User: The target is a DUF2188 domain-containing protein.

Target sequence: MGKNQHVVPDKNGGWNVKGAGNSKATKHFDTKQPATDYARKISQNQGSELIIHNKDGRIAQKDSHGKDPHPPKG

Starting minibinder: SELEAIIDLPIALYEAFKAVKNSPTAIRKFTEILLEAIRKSPRIGRIILDTLSSDAIYSEIKKKPSLRKMYKEIKAEVKKLQ

Predicted complex (target, then binder):
Amino acid sequence: MGKNQHVVPDKNGGWNVKGAGNSKATKHFDTKQPATDYARKISQNQGSELIIHNKDGRIAQKDSHGKDPHPPKG
Amino acid sequence: SELEAIIDLPIALYEAFKAVKNSPTAIRKFTEILLEAIRKSPRIGRIILDTLSSDAIYSEIKKKPSLRKMYKEIKAEVKKLQ
């Protein structure tokens, strides 16, 4: 099981995808939806959790992926 | 920066919670660490309580007595500092 993926606000605007335990963002996006989509693909591929934060940093929701090895796309 | 700490702390709390939630001994040690942090900073205490109160975490907390005890202690300590 791979690292959980966090979608978090960037201090300078936009959104980052960060793997758990990583000090650096994996990838930066201008808006939340593309960041979420990118992080979801990683969490689904690795069987890890996707944790989405609000703009104020608080945890908003969790999406657990990894129990369905071949989920439908879309 | 202050904004980076606000973002990074909930990440660390979530991951620590997932690591300890199935061991009463680990839950106890985690609780003591959180209580120490709360006593040092009311602002950190609010972030801790807000994170543990999220649906993502509290849905698991309410299922286990040891986690409910942890949450009750954390909430009480944050309340003392208001």

Expert: All structures and outcomes here are computed predictions, and none reflects a measured affinity.

User: What happens with binder Leu3 to Trp in helix 1, plus Glu60 to Asp in helix 4?

Expert: The variant ranks higher and becomes the incumbent. Leucine touches only target Lys11, while tryptophan also covers Pro9 and Asp10, although binder Glu4 loses its hold on Lys11. Asp60 preserves the salt bridge to target Lys62. Broader packing may help, but neither substitution is isolated.

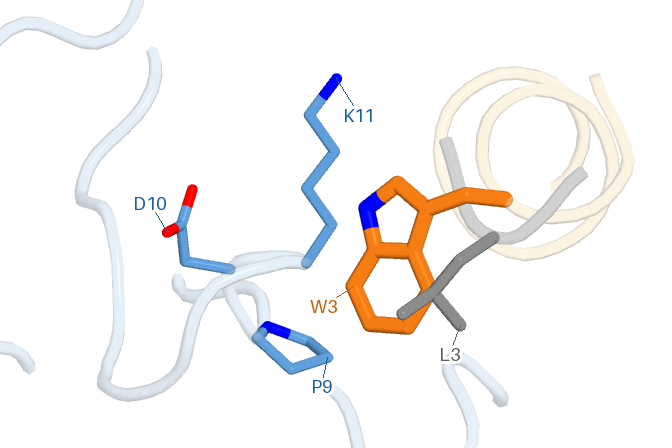
Leu3 to Trp, with the old side chain gray, the new one orange, and target Pro9, Asp10 and Lys11 blue. These views use one predicted model apiece and draw its polar contacts as dashes; the description keeps to bonds found in a majority of the models.

User: And Asp8 to Tyr with Tyr14 to Ile, both in helix 1?

Expert: Predicted affinity falls sharply. In the incumbent, Asp8 pairs with target Lys18, while Tyr14 lies against target His6, Ile51, Ile59 and Lys62 and hydrogen-bonds to Glu49. The variant has no reliable binding geometry, plausibly because both anchors are disrupted.

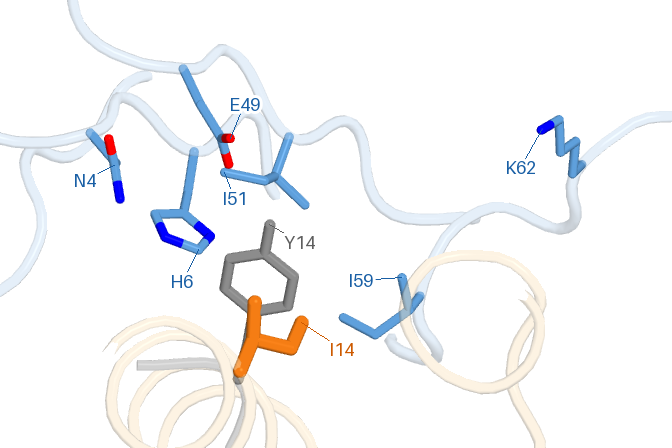
Tyr14 to Ile, with target His6, Glu49, Ile51 and Ile59.

User: What about Tyr14 to Lys with Ala56 to Gln in helix 4?

Expert: This ranks far lower, and its placement is uncertain. Lysine probably cannot reproduce the ring's packing, and glutamine may crowd target Lys62, where alanine fits.

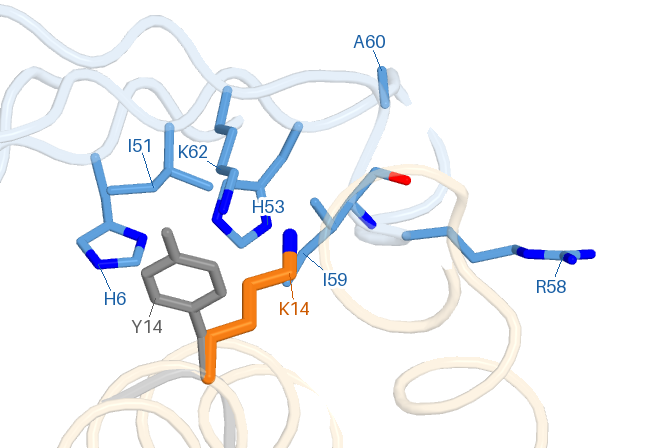
Tyr14 to Lys, overlaid on the incumbent's pose near target His6, Ile51 and Ile59.

User: How does Ser54 to Arg, in a binder loop, fare?

Expert: The ranking hardly moves, so the incumbent stays. Serine's contact with target Ile59 gives way to packing against Arg58, and binder Pro10 settles against target Ile59. Repulsion between the arginines may offset any gain.

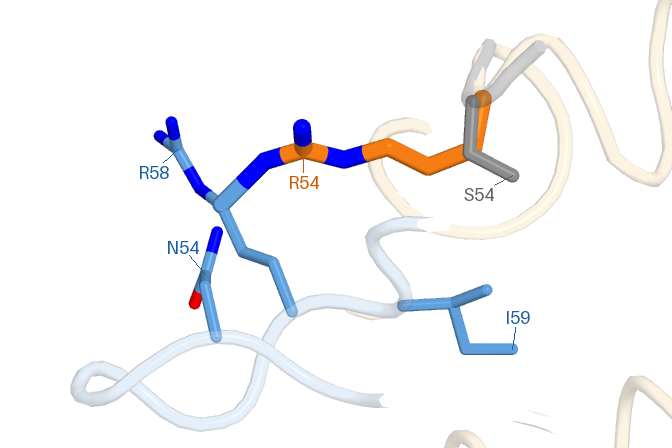
Ser54 to Arg beside target Arg58 and Ile59.

User: What about Asp8 to Pro with Glu15 to Gln in helix 1?

Expert: Computed binding goes down steeply, leaving no dependable pose. Proline removes the salt bridge to target Lys18 and may distort the helix. Glu15 hydrogen-bonds to target Asn4 and His6, which neutral glutamine might do less well. Either substitution could be responsible.

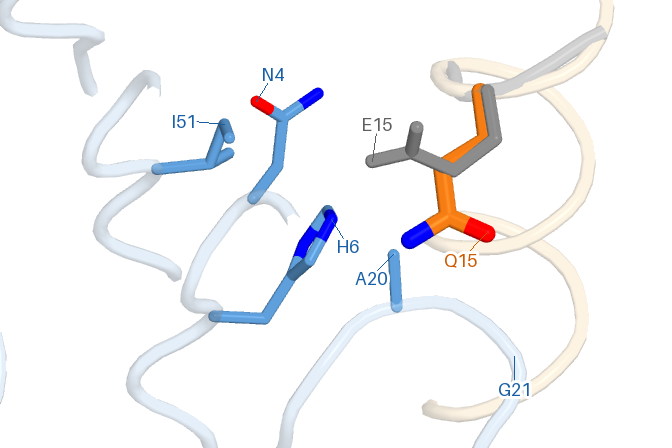
Glu15 to Gln, overlaid on the incumbent's pose near target Asn4, His6 and Ala20.

User: And Ile11 to Tyr, in the same helix?

Expert: It is predicted to bind much worse. Isoleucine rests on target His6 and Val8. Tyrosine keeps His6, reaches target Lys18 and Ala20, and hydrogen-bonds to the backbone of Gly19, Gly21 and Asn22. Binder Glu4 and Pro10 gain contacts too, but Ile7 loses target Val8 and Asp60 loses its salt bridge. The bulky ring seems to shift the interface, at a cost that new hydrogen bonds do not repay.

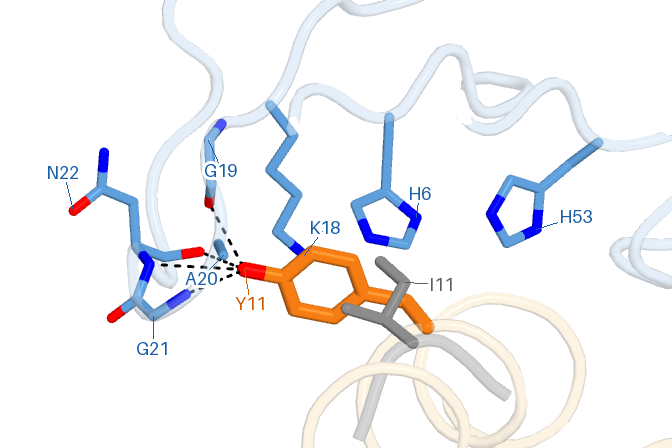
Ile11 to Tyr among target His6, Lys18, Gly19, Ala20, Gly21 and Asn22.

User: What do Ile7 to Val in helix 1 and Ile57 to Arg in helix 4 do?

Expert: Together they are predicted to be very harmful, and the complex cannot be modelled with confidence. Valine shortens a side chain lying on target Val8 and Pro9. Binder Ile57 only grazes target Ile59, so any harm from arginine might involve the binder's own fold.

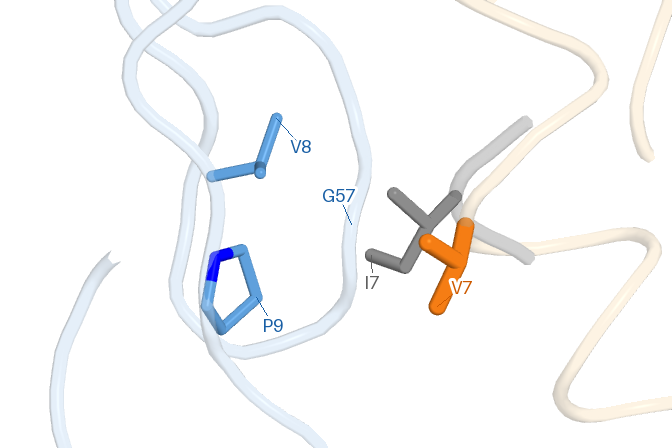
Ile7 to Val, overlaid on the incumbent's pose beside target Val8, Pro9 and Gly57.

User: How about Glu15 to Val alone?

Expert: It ranks far lower, with no trustworthy pose. Glutamate packs against target Asn4 and Ala20 and hydrogen-bonds to Asn4 and His6. Valine's short, nonpolar side chain cannot form those bonds, a likely reason for the drop.

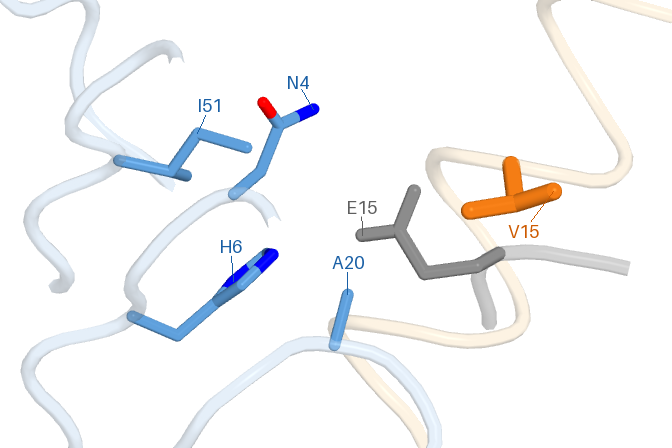
Glu15 to Val near target Asn4, His6 and Ala20.

User: And Tyr14 to Phe?

Expert: Predicted affinity falls. The ring keeps its packing partners, but without the hydroxyl it loses the hydrogen bond to target Glu49. Binder Ala56 and Asp60 also let go of target Lys62, suggesting that the hydroxyl helps position this whole region.

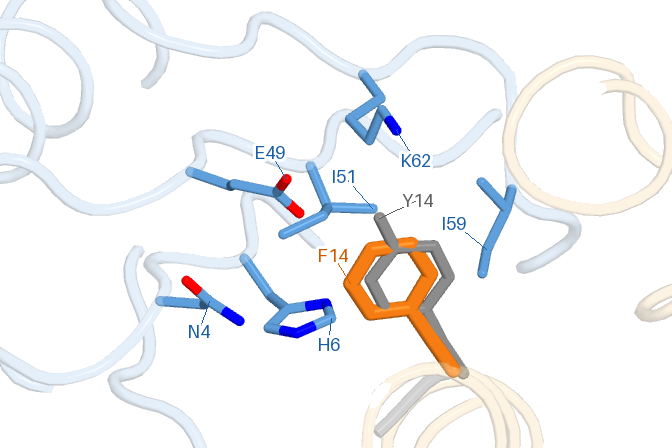
Tyr14 to Phe amid target His6, Glu49, Ile51, Ile59 and Lys62.

User: What does Asp8 to Glu do?

Expert: It is predicted to be harmless, though it is not carried forward. The salt bridge to target Lys18 disappears and glutamate finds no lasting partner, so that bridge looks dispensable.

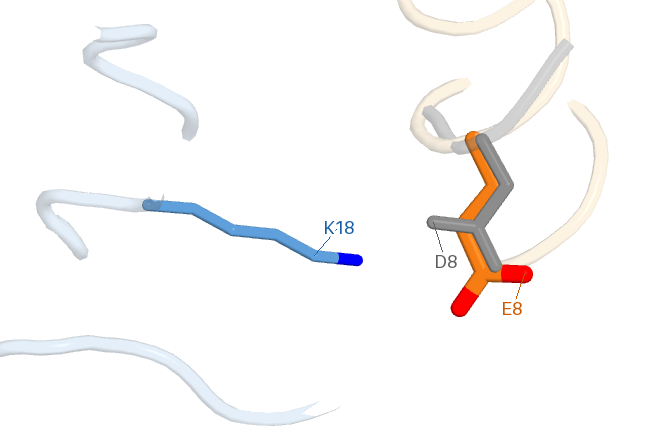
Asp8 to Glu beside target Lys18.

User: What about Pro10 to Arg in helix 1?

Expert: Computed binding goes up, making this the incumbent. Proline only brushes target His53, Gly57 and Ile59, whereas arginine lies against target Arg58 despite their like charges. Binder Asp50 stops packing there, but Ile7 reaches target Gly57 and Ala56 gains a backbone hydrogen bond to target Lys62. Both the new packing and a more regular helix without proline may contribute.

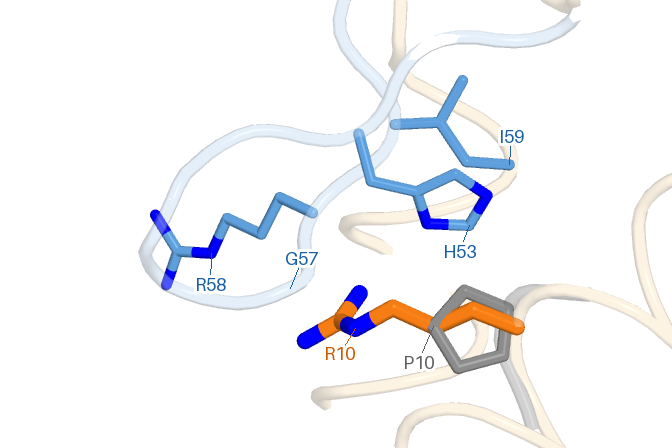
Pro10 to Arg near target His53, Gly57, Arg58 and Ile59.

User: And Glu15 to Asp with Asp50 to Lys in helix 3?

Expert: The pair ranks much lower. Asp15 keeps the hydrogen bonds but loses the packing on target Asn4 and Ala20. Lys50 gives up a salt bridge to target Arg58 and scarcely reaches it. Shorter reach, reversed charge or both may outweigh the contacts gained by binder Arg10 and Ile11.

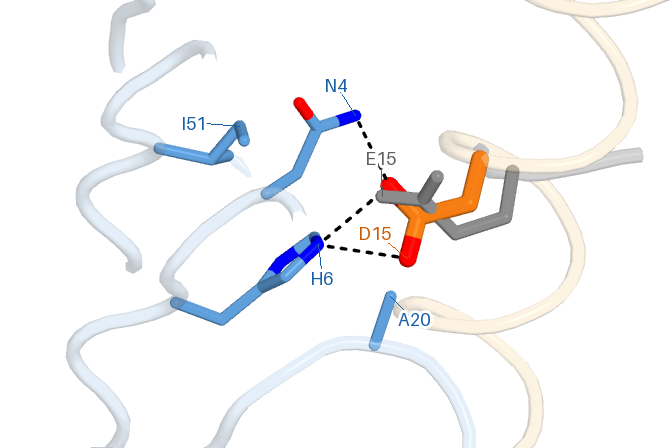
Glu15 to Asp with target Asn4, His6 and Ala20.

User: How does binder Lys18 to Asp, in helix 1, fare?

Expert: Predicted affinity is about level, and the incumbent stands. Lysine pairs with target Glu49 but sits near the positive Lys62. Aspartate loses both interactions and approaches the negative Glu49, so the contacts alone do not explain the tolerance.

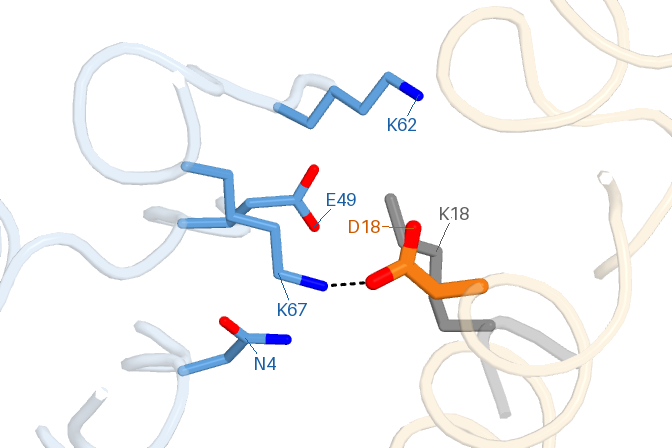
Binder Lys18 to Asp near target Glu49 and Lys62.

User: What about Ile7 to Val with Ala56 to Asp?

Expert: This variant is predicted to bind worse. Valine keeps target Val8 but loses Pro9 and Gly57. Binder Asp56 loses the backbone hydrogen bond to target Lys62 and brings negative charge near Glu49. The salt bridges from binder Lys18 and Asp60 also vanish. The cost cannot be assigned to one substitution.

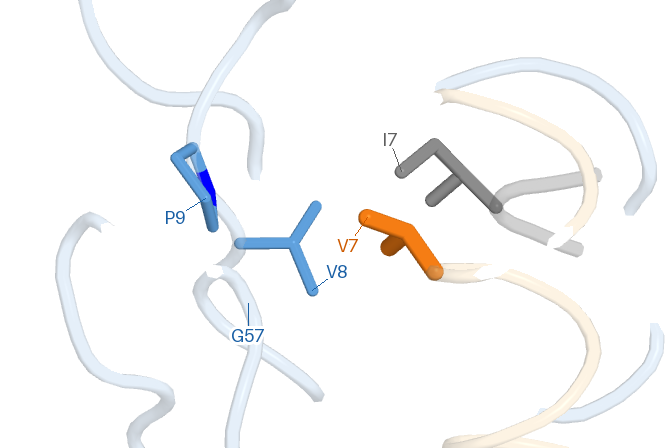
Ile7 to Val beside target Val8, Pro9 and Gly57.

User: And Trp3 to Asp?

Expert: It ranks about the same, so Trp3 stays. Tryptophan here touches target Pro9, Lys11 and Asp56, while aspartate makes no persistent contact. That packing apparently matters little in this incumbent, which cautions against crediting tryptophan for the earlier gain.

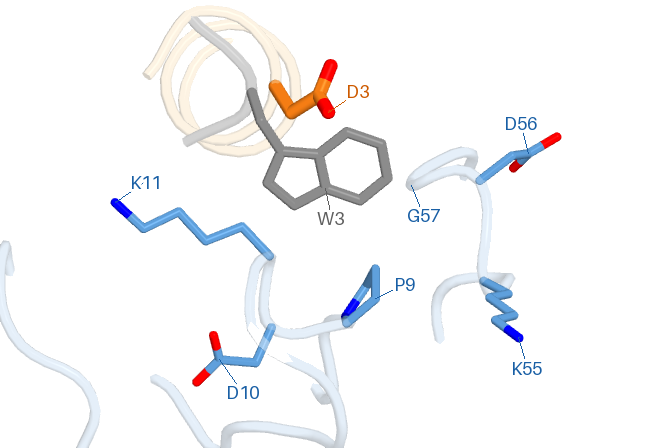
Trp3 to Asp near target Pro9, Lys11 and Asp56.

User: What does Ser54 to Arg do in the current incumbent?

Expert: Predicted affinity rises, and the substitution is kept. Serine only skims target Ile59, whereas arginine hydrogen-bonds to its backbone and packs against Arg58. Binder Asp50 also regains its packing on Arg58, perhaps tempering the clustered positive charge. The backbone bond is absent from the earlier Arg54 variant, which may explain the different outcomes.

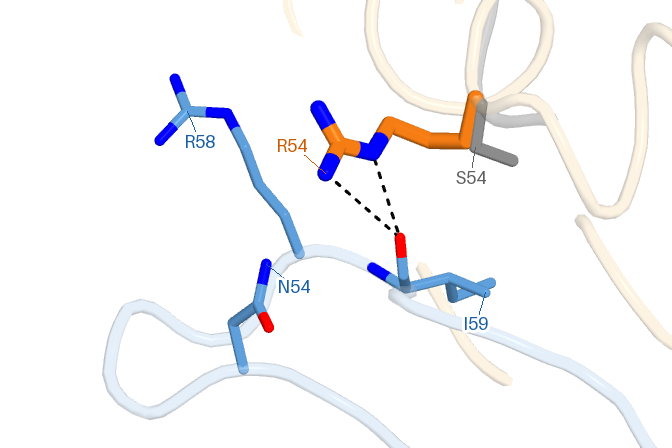
Ser54 to Arg with target Asn54, Arg58 and Ile59.

User: How about Ile11 to Asn with Asp60 to Tyr?

Expert: Computed binding goes far down, and no convincing pose emerges. A polar side chain replaces the nonpolar one against target His6, and tyrosine cannot keep the salt bridge to target Lys62. Both losses may matter.

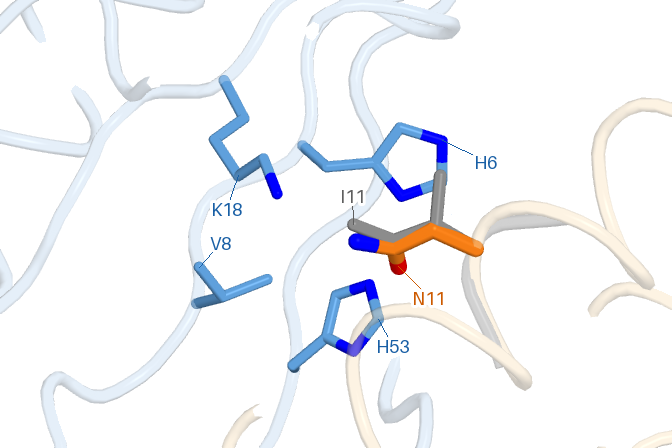
Ile11 to Asn, overlaid on the incumbent's pose near target His6 and Val8.

User: And Asp60 to Leu alone?

Expert: That is predicted to be harmful. Leucine loses the salt bridge to target Lys62 and finds no stable replacement. Binder Ala56 also loses its contact with target Gln61 and its backbone bond to Lys62, suggesting that the acid holds helix 4 in place.

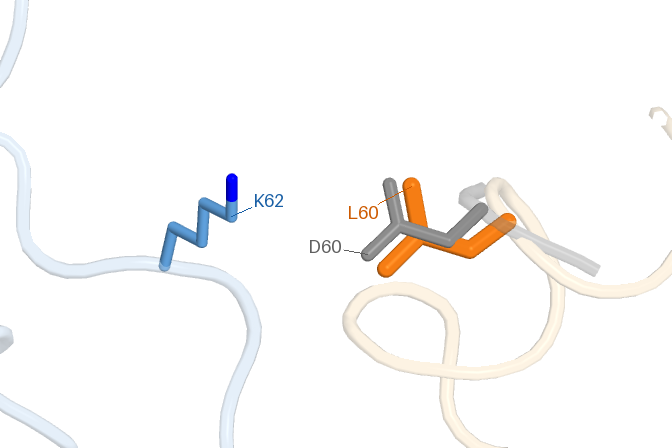
Asp60 to Leu beside target Lys62.

User: What about binder Lys18 to Tyr?

Expert: The ranking is essentially unchanged, and the incumbent remains. Tyrosine trades the salt bridge with target Glu49 for packing and removes a like charge near target Lys62, while binder Ile11 regains target Val8. These effects may cancel.

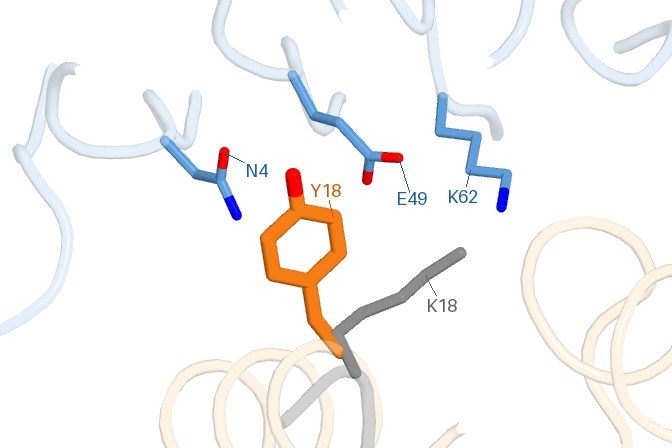
Binder Lys18 to Tyr near target Glu49 and Lys62.

User: Which design is best overall?

Expert: The design carrying Leu3 to Trp, Pro10 to Arg, Ser54 to Arg and Glu60 to Asp. It ranks far higher than the start, with a confidently predicted interface.

Final sequence: SEWEAIIDLRIALYEAFKAVKNSPTAIRKFTEILLEAIRKSPRIGRIILDTLSRDAIYSDIKKKPSLRKMYKEIKAEVKKLQ

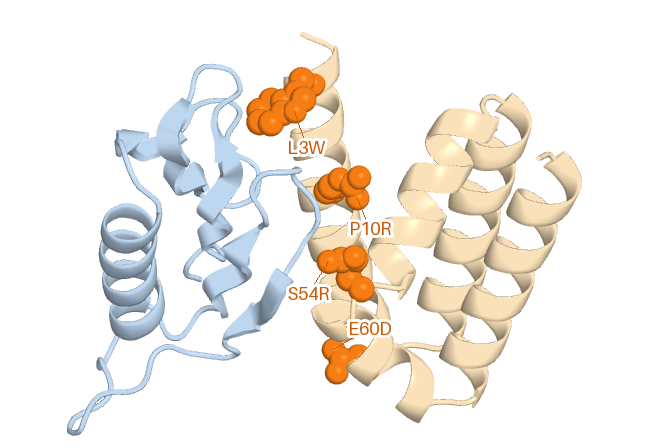
The final complex, with the target pale blue, the binder pale orange and the substituted side chains as orange spheres.

User: What does this target want from a binder?

Expert: The predictions favor a helix lying across the target's strands. Its central residues are Tyr14, with a ring against target His6, Ile51 and Ile59 and a hydroxyl for Glu49; Glu15, hydrogen-bonding to target Asn4 and His6; and a compact, nonpolar Ile11 against His6. Ile7 on target Val8 and Pro9 probably helps, though it is never changed alone.

Around these, the predictions favor arginines at binder positions 10 and 54 against target Arg58, and an acid at 60 for target Lys62. Paired substitutions suggest keeping position 50 acidic and 56 small. Binder positions 3, 8 and 18 tolerate the single substitutions tried. The predictions argue against a bulky ring at 11, losing the hydroxyl at 14, valine at 15 and a nonpolar side chain at 60.